# Substitutions in a nanobody against a Micrococcaceae helix-turn-helix transcriptional regulator

Target sequence: MRLKNRDLLRAMVIVQEDVDTARKTGRPIPASKTPQRALADRAGVTGGFINHLTSGRRKSCEPRTAERISEALQIPLDVLFDSDETHGRSKKVSPKK

Starting nanobody (VHH): QVQLVESGGGLVQAGGSLRLSCAASGSTFSIYFMGWYRQAPGKERELVAAINTRTGAIYYADSVKGRFTISRDNAKNTVYLQMNSLKPEDTAVYYCAAETTGRTGGYWGQGTQVTVSS

In silico complex, binder last:
């Protein structure tokens, strides 16, 4: 499955920019964001794999991994990942079913 | 089953503000994710802001960061989009969407028009 909204993933997972911002401003990292290691453990992948997804070095993953990431972050699978992936063409989606 | 009703759209001058509301009714206990999408004529629909209603994690698209604020009512059934410093490029139909646990797909409102004149 292809990651279709990297910025959404980065909003839910602690990334280096969050750590840098916290250091510069003295504010804590939002408690609502998930550490990359915790996500990796719950998804059954390495922390490096998660880092590659958040950085854009990796653009896809196995369907089961996508499901586990979506479930762990409580983000809808079809909001975060595109099911048609290597062949598909993402199209505008009707506001209705 | 969930029904979503958007309100608060309209015509506004650039630099102005609008507040959109999305009231959810029905089986709302299973909602875990709510978002605002927008679609301008001839463009693909984009996710503008979202909130995970269980964790509180919030997303904004880069184009609206610092100008738009998503929030949720204490009753947990209404989500707001406060839109400040509006620009003509914010002109679109804005849709509220909600996701529920289980296998059912997402729910969508009918959309509300936002028009920002220069």
């Amino acid at each position: 499955m292809r990651l279709k909204n990297r910025d959404l993933l980065r909003a839910m997972v602690i990334v280096q920019e969050d750590v840098d911002t916290a250091r510069k401003t003295g504010r804590p990292i939002p408690a609502s964001k998930t550490p990359q290691r915790a996500l990796a453990d719950r998804a059954g992948v390495t922390g490096g794999f998660i880092n590659h997804l958040t950085s854009g070095r990796r653009k896809s993953c196995e369907p089961r991994t996508a499901e586990r990431i979506s479930e762990a972050l409580q983000i809808p699978l079809d909001v975060l990942f595109d099911s048609d992936e290597t062949h598909g063409r993402s199209k505008k989606v009707s506001p209705k079913k | 089953q969930v029904q979503l009703v958007e309100s608060g759209g309209g015509l506004v001058q650039a630099g102005g503000s609008l507040r959109l509301s999305c009231a959810a009714s029905g089986s709302t206990f299973s909602i875990y994710f709510m978002g605002w999408y927008r679609q301008a004529p001839g463009k693909e629909r984009e996710l503008v802001a979202a909130i995970n209603t269980r964790t509180g994690a919030i997303y904004y698209a880069d184009s609206v960061k610092g100008r738009f604020t998503i929030s949720r009512d204490n009753a947990k059934n209404t989500v707001y989009l406060q839109m400040n410093s509006l620009k003509p490029e914010d002109t679109a139909v804005y849709y509220c969407a909600a996701e529920t646990t289980g296998r059912t797909g997402g729910y969508w409102g009918q959309g509300t028009q936002v028009t920002v004149s220069s």

The site on this helix-turn-helix regulator included a helical patch (D7, L8, A11, M12), a loop around S32, and the Q74-I75-P76 loop flanked by L73 and V79. The binder's CDR2 reached all three regions, while CDR1 and CDR3 met target P76. Numbering is sequential along each chain, not by an antibody scheme. All structures and binding effects were computed, not measured, and may be mistaken.

## 1. F33N and G56A

In the starting design, the first baseline, binder F33 rested against target P76 and V79, and binder G56 grazed target S32. The variant's predicted hold was looser. It had no reliable pose. Losing an aromatic ring from a nonpolar patch was a plausible cause, but neither substitution was isolated.

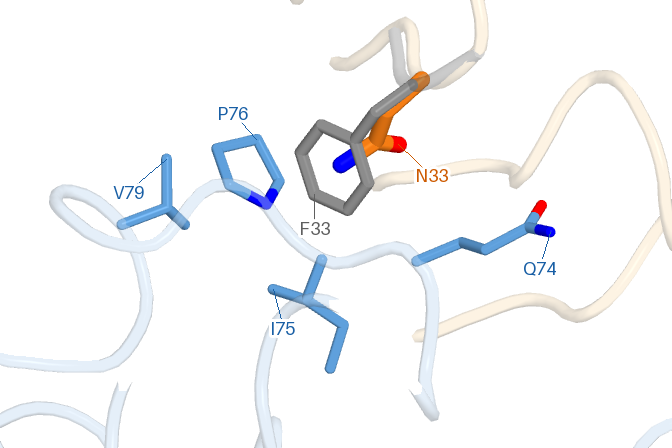
F33N laid onto the baseline pose, with the old side chain gray, the new one orange, and target Q74, I75, P76 and V79 blue. The close-ups each come from a single predicted structure, whose polar contacts are dashed; the text counts only contacts that most of the models share.

## 2. G56H

Binder G56, in CDR2, lay at the edge of target S32. I called the substitution neutral for predicted binding and kept the baseline. Histidine also only brushed S32, suggesting room for a side chain but little for it to grip.

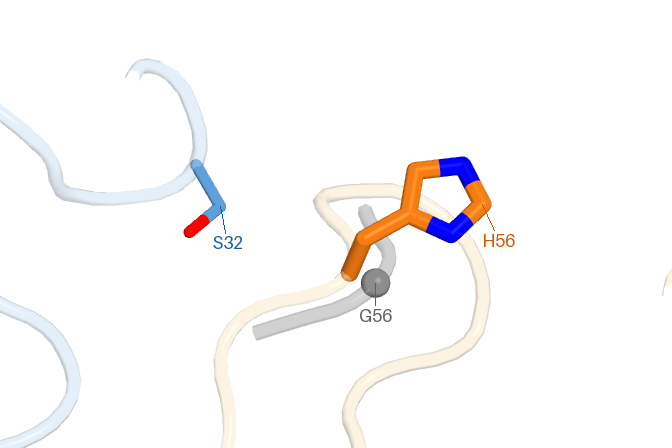
G56H beside target S32.

## 3. T55R and I58T

Both CDR2 residues made marginal contact, T55 with target S32 and I58 with target A11. Predicted binding improved greatly, and this variant became the baseline. R55 lay against target S32 and hydrogen-bonded to T34 and the A72 backbone, despite the target's similarly charged R42 nearby. T58 only skimmed target A11 and M12. Arginine's long reach offered an explanation, though the pair left the credit unresolved.

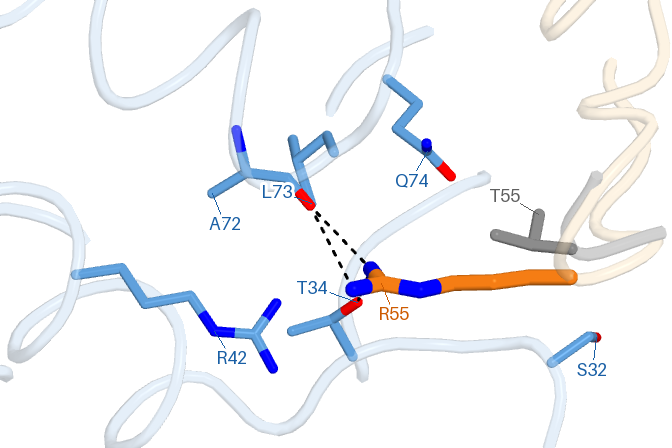
T55R among target S32, T34, R42, A72, L73 and Q74.

## 4. N52T and R55N

In CDR2, N52 hydrogen-bonded to the target's L73 backbone, and R55 to target T34 and A72. On this prediction, the pair would make binding much weaker. The model could not place the variant reliably. Asparagine may have been too short to replace arginine, but the two effects were confounded.

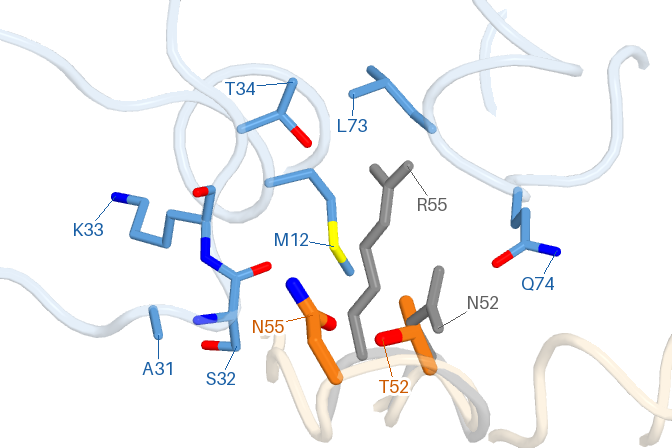
N52T and R55N laid onto the baseline pose near target M12, A31 to T34, L73 and Q74.

## 5. A57H

Binder A57, in CDR2, nestled against target M12 and S32. The modelled interface came out far worse than the baseline's. No dependable pose emerged, perhaps because a ring could not fit where a methyl group had.

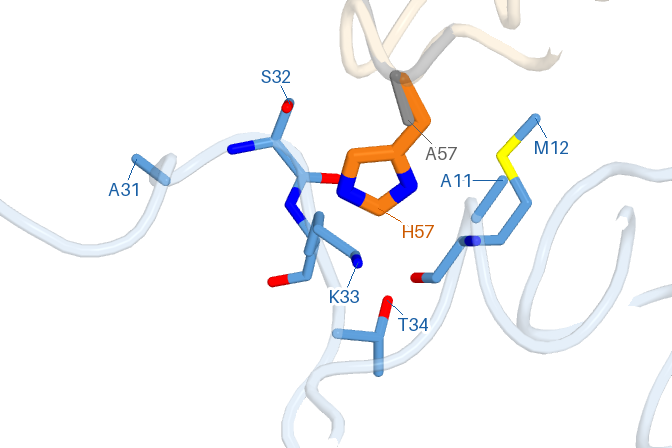
A57H laid onto the baseline pose near target A11, M12 and A31 to T34.

## 6. R55G

Binder R55 engaged target S32, T34 and A72. With glycine, the computed hold was far looser. G55 kept no steady contact, the pose shifted, and binder Y32 came off target P76. This single substitution suggested that the arginine side chain helped position the nanobody.

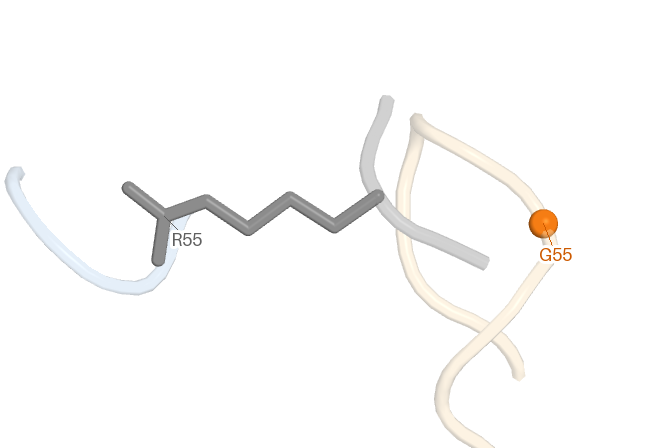
R55G with the old binder laid onto the new pose and no target residue close enough to draw.

## 7. Y32W and A57V

Binder Y32, in CDR1, lay along target Q74, I75 and P76, and binder A57 met target M12 and S32. I called the pair a heavy loss for predicted binding. The pose was uncertain. Both substitutions added bulk, so either might have crowded the interface.

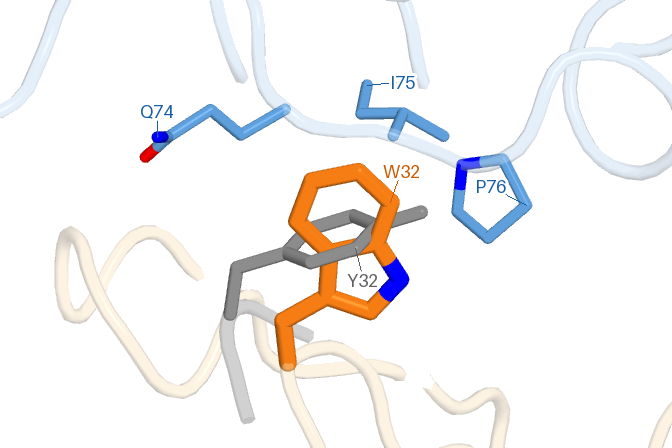
Y32W beside target Q74, I75 and P76.

## 8. F33M and R54S

Binder F33 now contacted target I75 and P76, while R54 in CDR2 leaned on target Q74. Predicted binding weakened sharply relative to the baseline. There was no trustworthy pose to inspect. Either substitution could have reduced packing along this target loop.

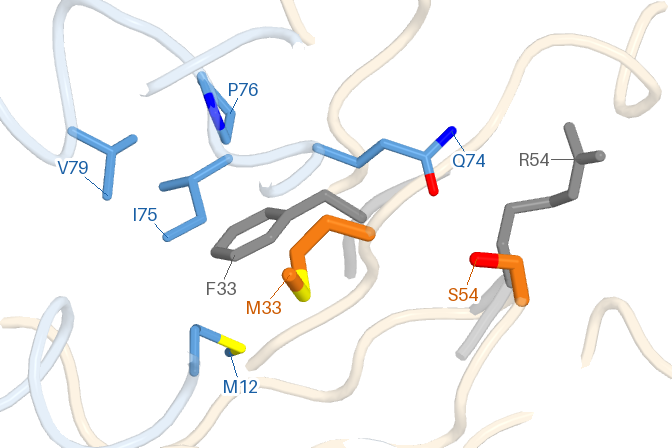
F33M and R54S laid onto the baseline pose near target M12, Q74, I75, P76 and V79.

## 9. A57Q

Glutamine replaced the binder alanine that touched target M12 and S32. Binding was expected to be much weaker. The variant found no convincing placement. Together with histidine and the paired valine substitution, this pointed to a space suited to a very small side chain.

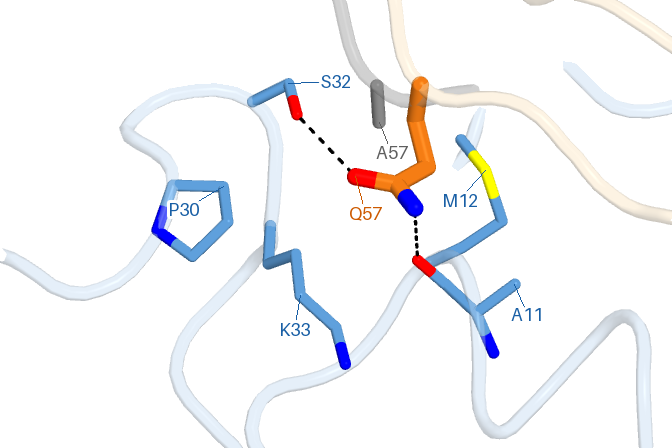
A57Q among target A11, M12, P30, S32 and K33.

## 10. N52T

Binder N52, hydrogen-bonded to the target's L73 backbone, was now substituted alone. The modelled interface was better, and the variant became the baseline. T52 settled against target M12, the pose shifted, and binder R55 lost its bond to target A72. Threonine's methyl group may have suited the nonpolar methionine well enough to offset the lost bonds. In hindsight, variant 4 probably suffered from R55N, alone or in combination.

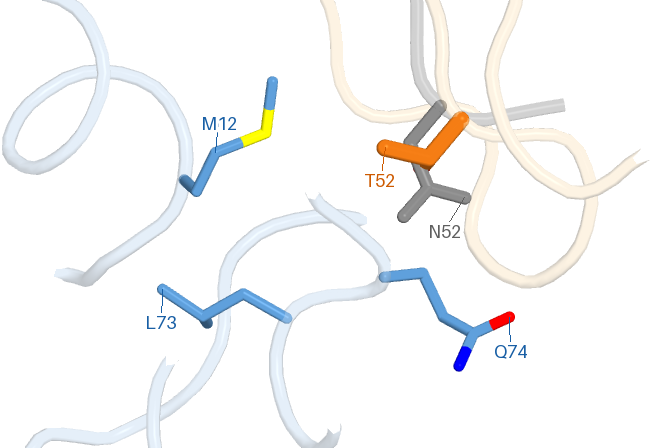
N52T beside target M12, L73 and Q74.

## 11. E99W

Binder E99, in CDR3, rested on target P76. The predicted hold became tighter, and the substitution joined the baseline. W99 covered target P76, V79 and V93 and hydrogen-bonded to D78. Tryptophan's broad ring and NH donor plausibly suited a nonpolar patch with an acidic edge better than glutamate had. As the pose shifted, binder F33 regained target V79, while binder R55 and Y59 lost hydrogen bonds to target T34 and N5, respectively.

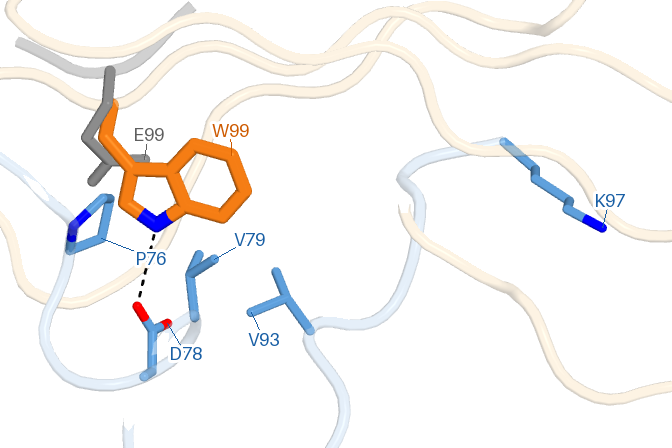
E99W among target P76, D78, V79, V93 and K97.

## 12. R55G and G105S

Binder R55 now lay against target S32 and bonded to the backbone of A31 and S32; G105, in CDR3, grazed target D78. I judged the pair a large setback for predicted binding. G55 and S105 made only glancing contacts, and binder A57 lost its packing with target S32. This echoed variant 6, although G105S could have contributed.

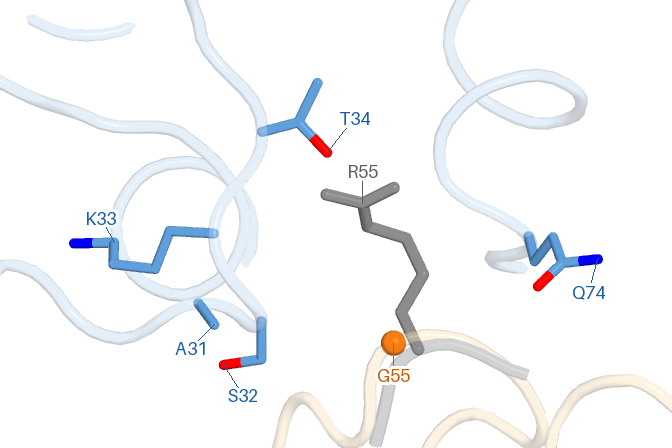
R55G near target A31 to T34 and Q74.

## 13. Y59R

Binder Y59, in CDR2, lay across the target helix at D7, L8 and A11. Computed binding fell far below the baseline. No reliable pose remained. Any attraction to acidic D7 apparently could not replace the flat ring's packing.

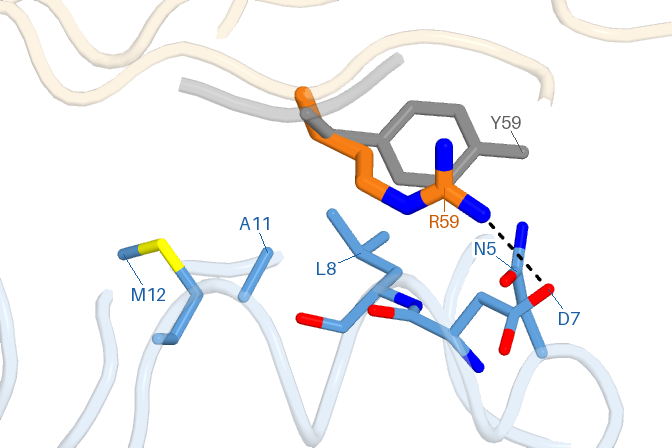
Y59R beside target N5, D7, L8, A11 and M12.

## 14. T58W

Binder T58 only skimmed target A11 and M12. On this prediction, tryptophan would make binding weaker. W58 remained just as peripheral, while binder R55 traded packing with target S32 for a hydrogen bond to T34. These contacts did not clearly explain the decline.

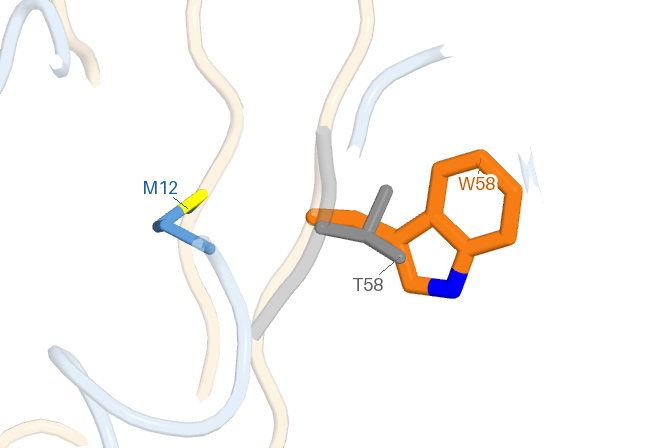
T58W beside target M12.

## 15. T58W and W99V

Binder T58 sat at the margin, whereas binder W99 engaged target P76, D78, V79 and V93. The predicted interface was far worse than the baseline's. The pose was unresolved. The decline exceeded that of T58W alone, suggesting a cost to valine's shorter reach and lack of a side-chain donor.

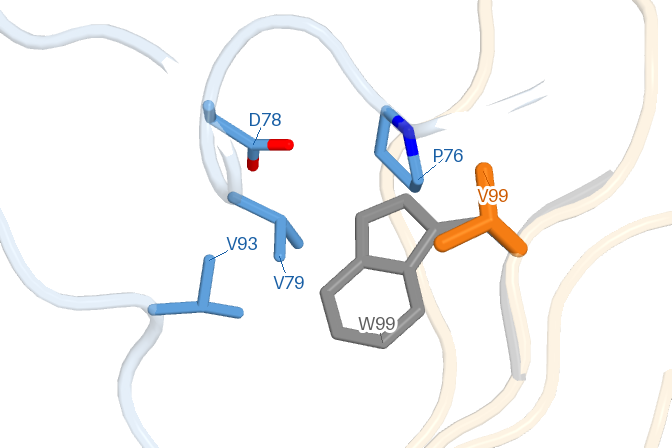
W99V laid onto the baseline pose near target P76, D78, V79 and V93.

## 16. F33L

Binder F33, in CDR1, pressed against target I75, P76 and V79. With leucine, the modelled hold was far looser. The nanobody had no dependable placement. Since leucine is also nonpolar, the ring's size and shape probably mattered, consistent with the variants carrying asparagine or methionine here.

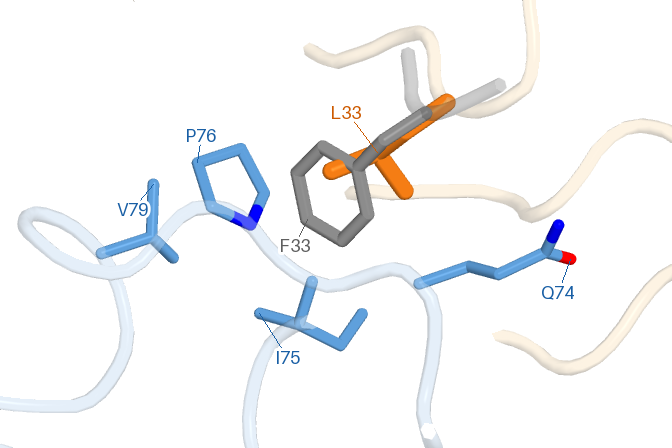
F33L beside target Q74, I75, P76 and V79.

## 17. T104A

Binder T104, in CDR3, brushed target D78. I called the substitution neutral for predicted binding and did not carry it forward. A104 made equally faint contact, so the hydroxyl probably contributed little. Binder R55 came near target R42 without an evident penalty.

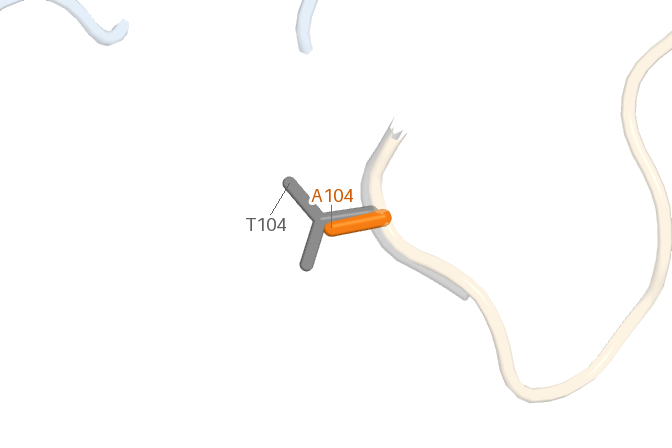
T104A with no target residue close enough to draw.

## The final design and what the target wants

Variant 11 was the best overall. It carried N52T, T55R, I58T and E99W, had a confidently modelled interface, and was predicted to bind far better than the start.

Final nanobody: QVQLVESGGGLVQAGGSLRLSCAASGSTFSIYFMGWYRQAPGKERELVAAITTRRGATYYADSVKGRFTISRDNAKNTVYLQMNSLKPEDTAVYYCAAWTTGRTGGYWGQGTQVTVSS

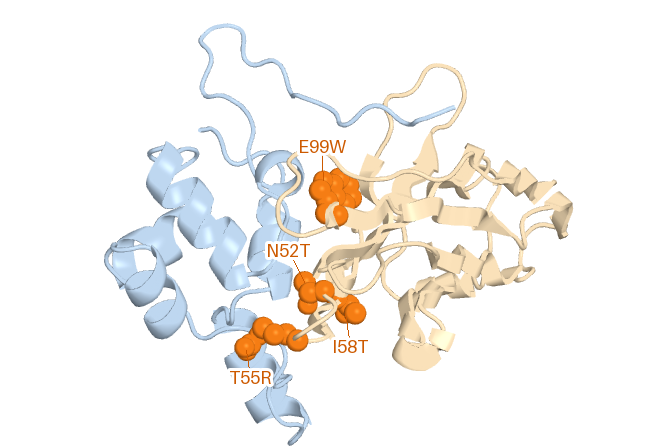
The whole final complex, with the target pale blue, the binder pale orange, and side chains that differ from the start as orange spheres.

The predictions favor aromatic binder residues on the target's nonpolar surfaces: F33 on I75, P76 and V79, Y59 along the D7 to A11 helix, and W99 over P76, V79 and V93 with a hydrogen bond to D78. In CDR2, they favor compact T52 against target M12, tiny A57 against M12 and S32, and a long hydrogen-bond donor, R55, reaching the S32 loop. Binder Y32 also contacted target Q74 and P76, but was never substituted alone. Framework residues E44, R45 and W108 met the target's K92 to P95 stretch, though their importance went untested.

The same predictions argue against enlarging binder position 57, shortening R55, putting tryptophan at peripheral position 58, or giving up the rings at 33, 59 and 99.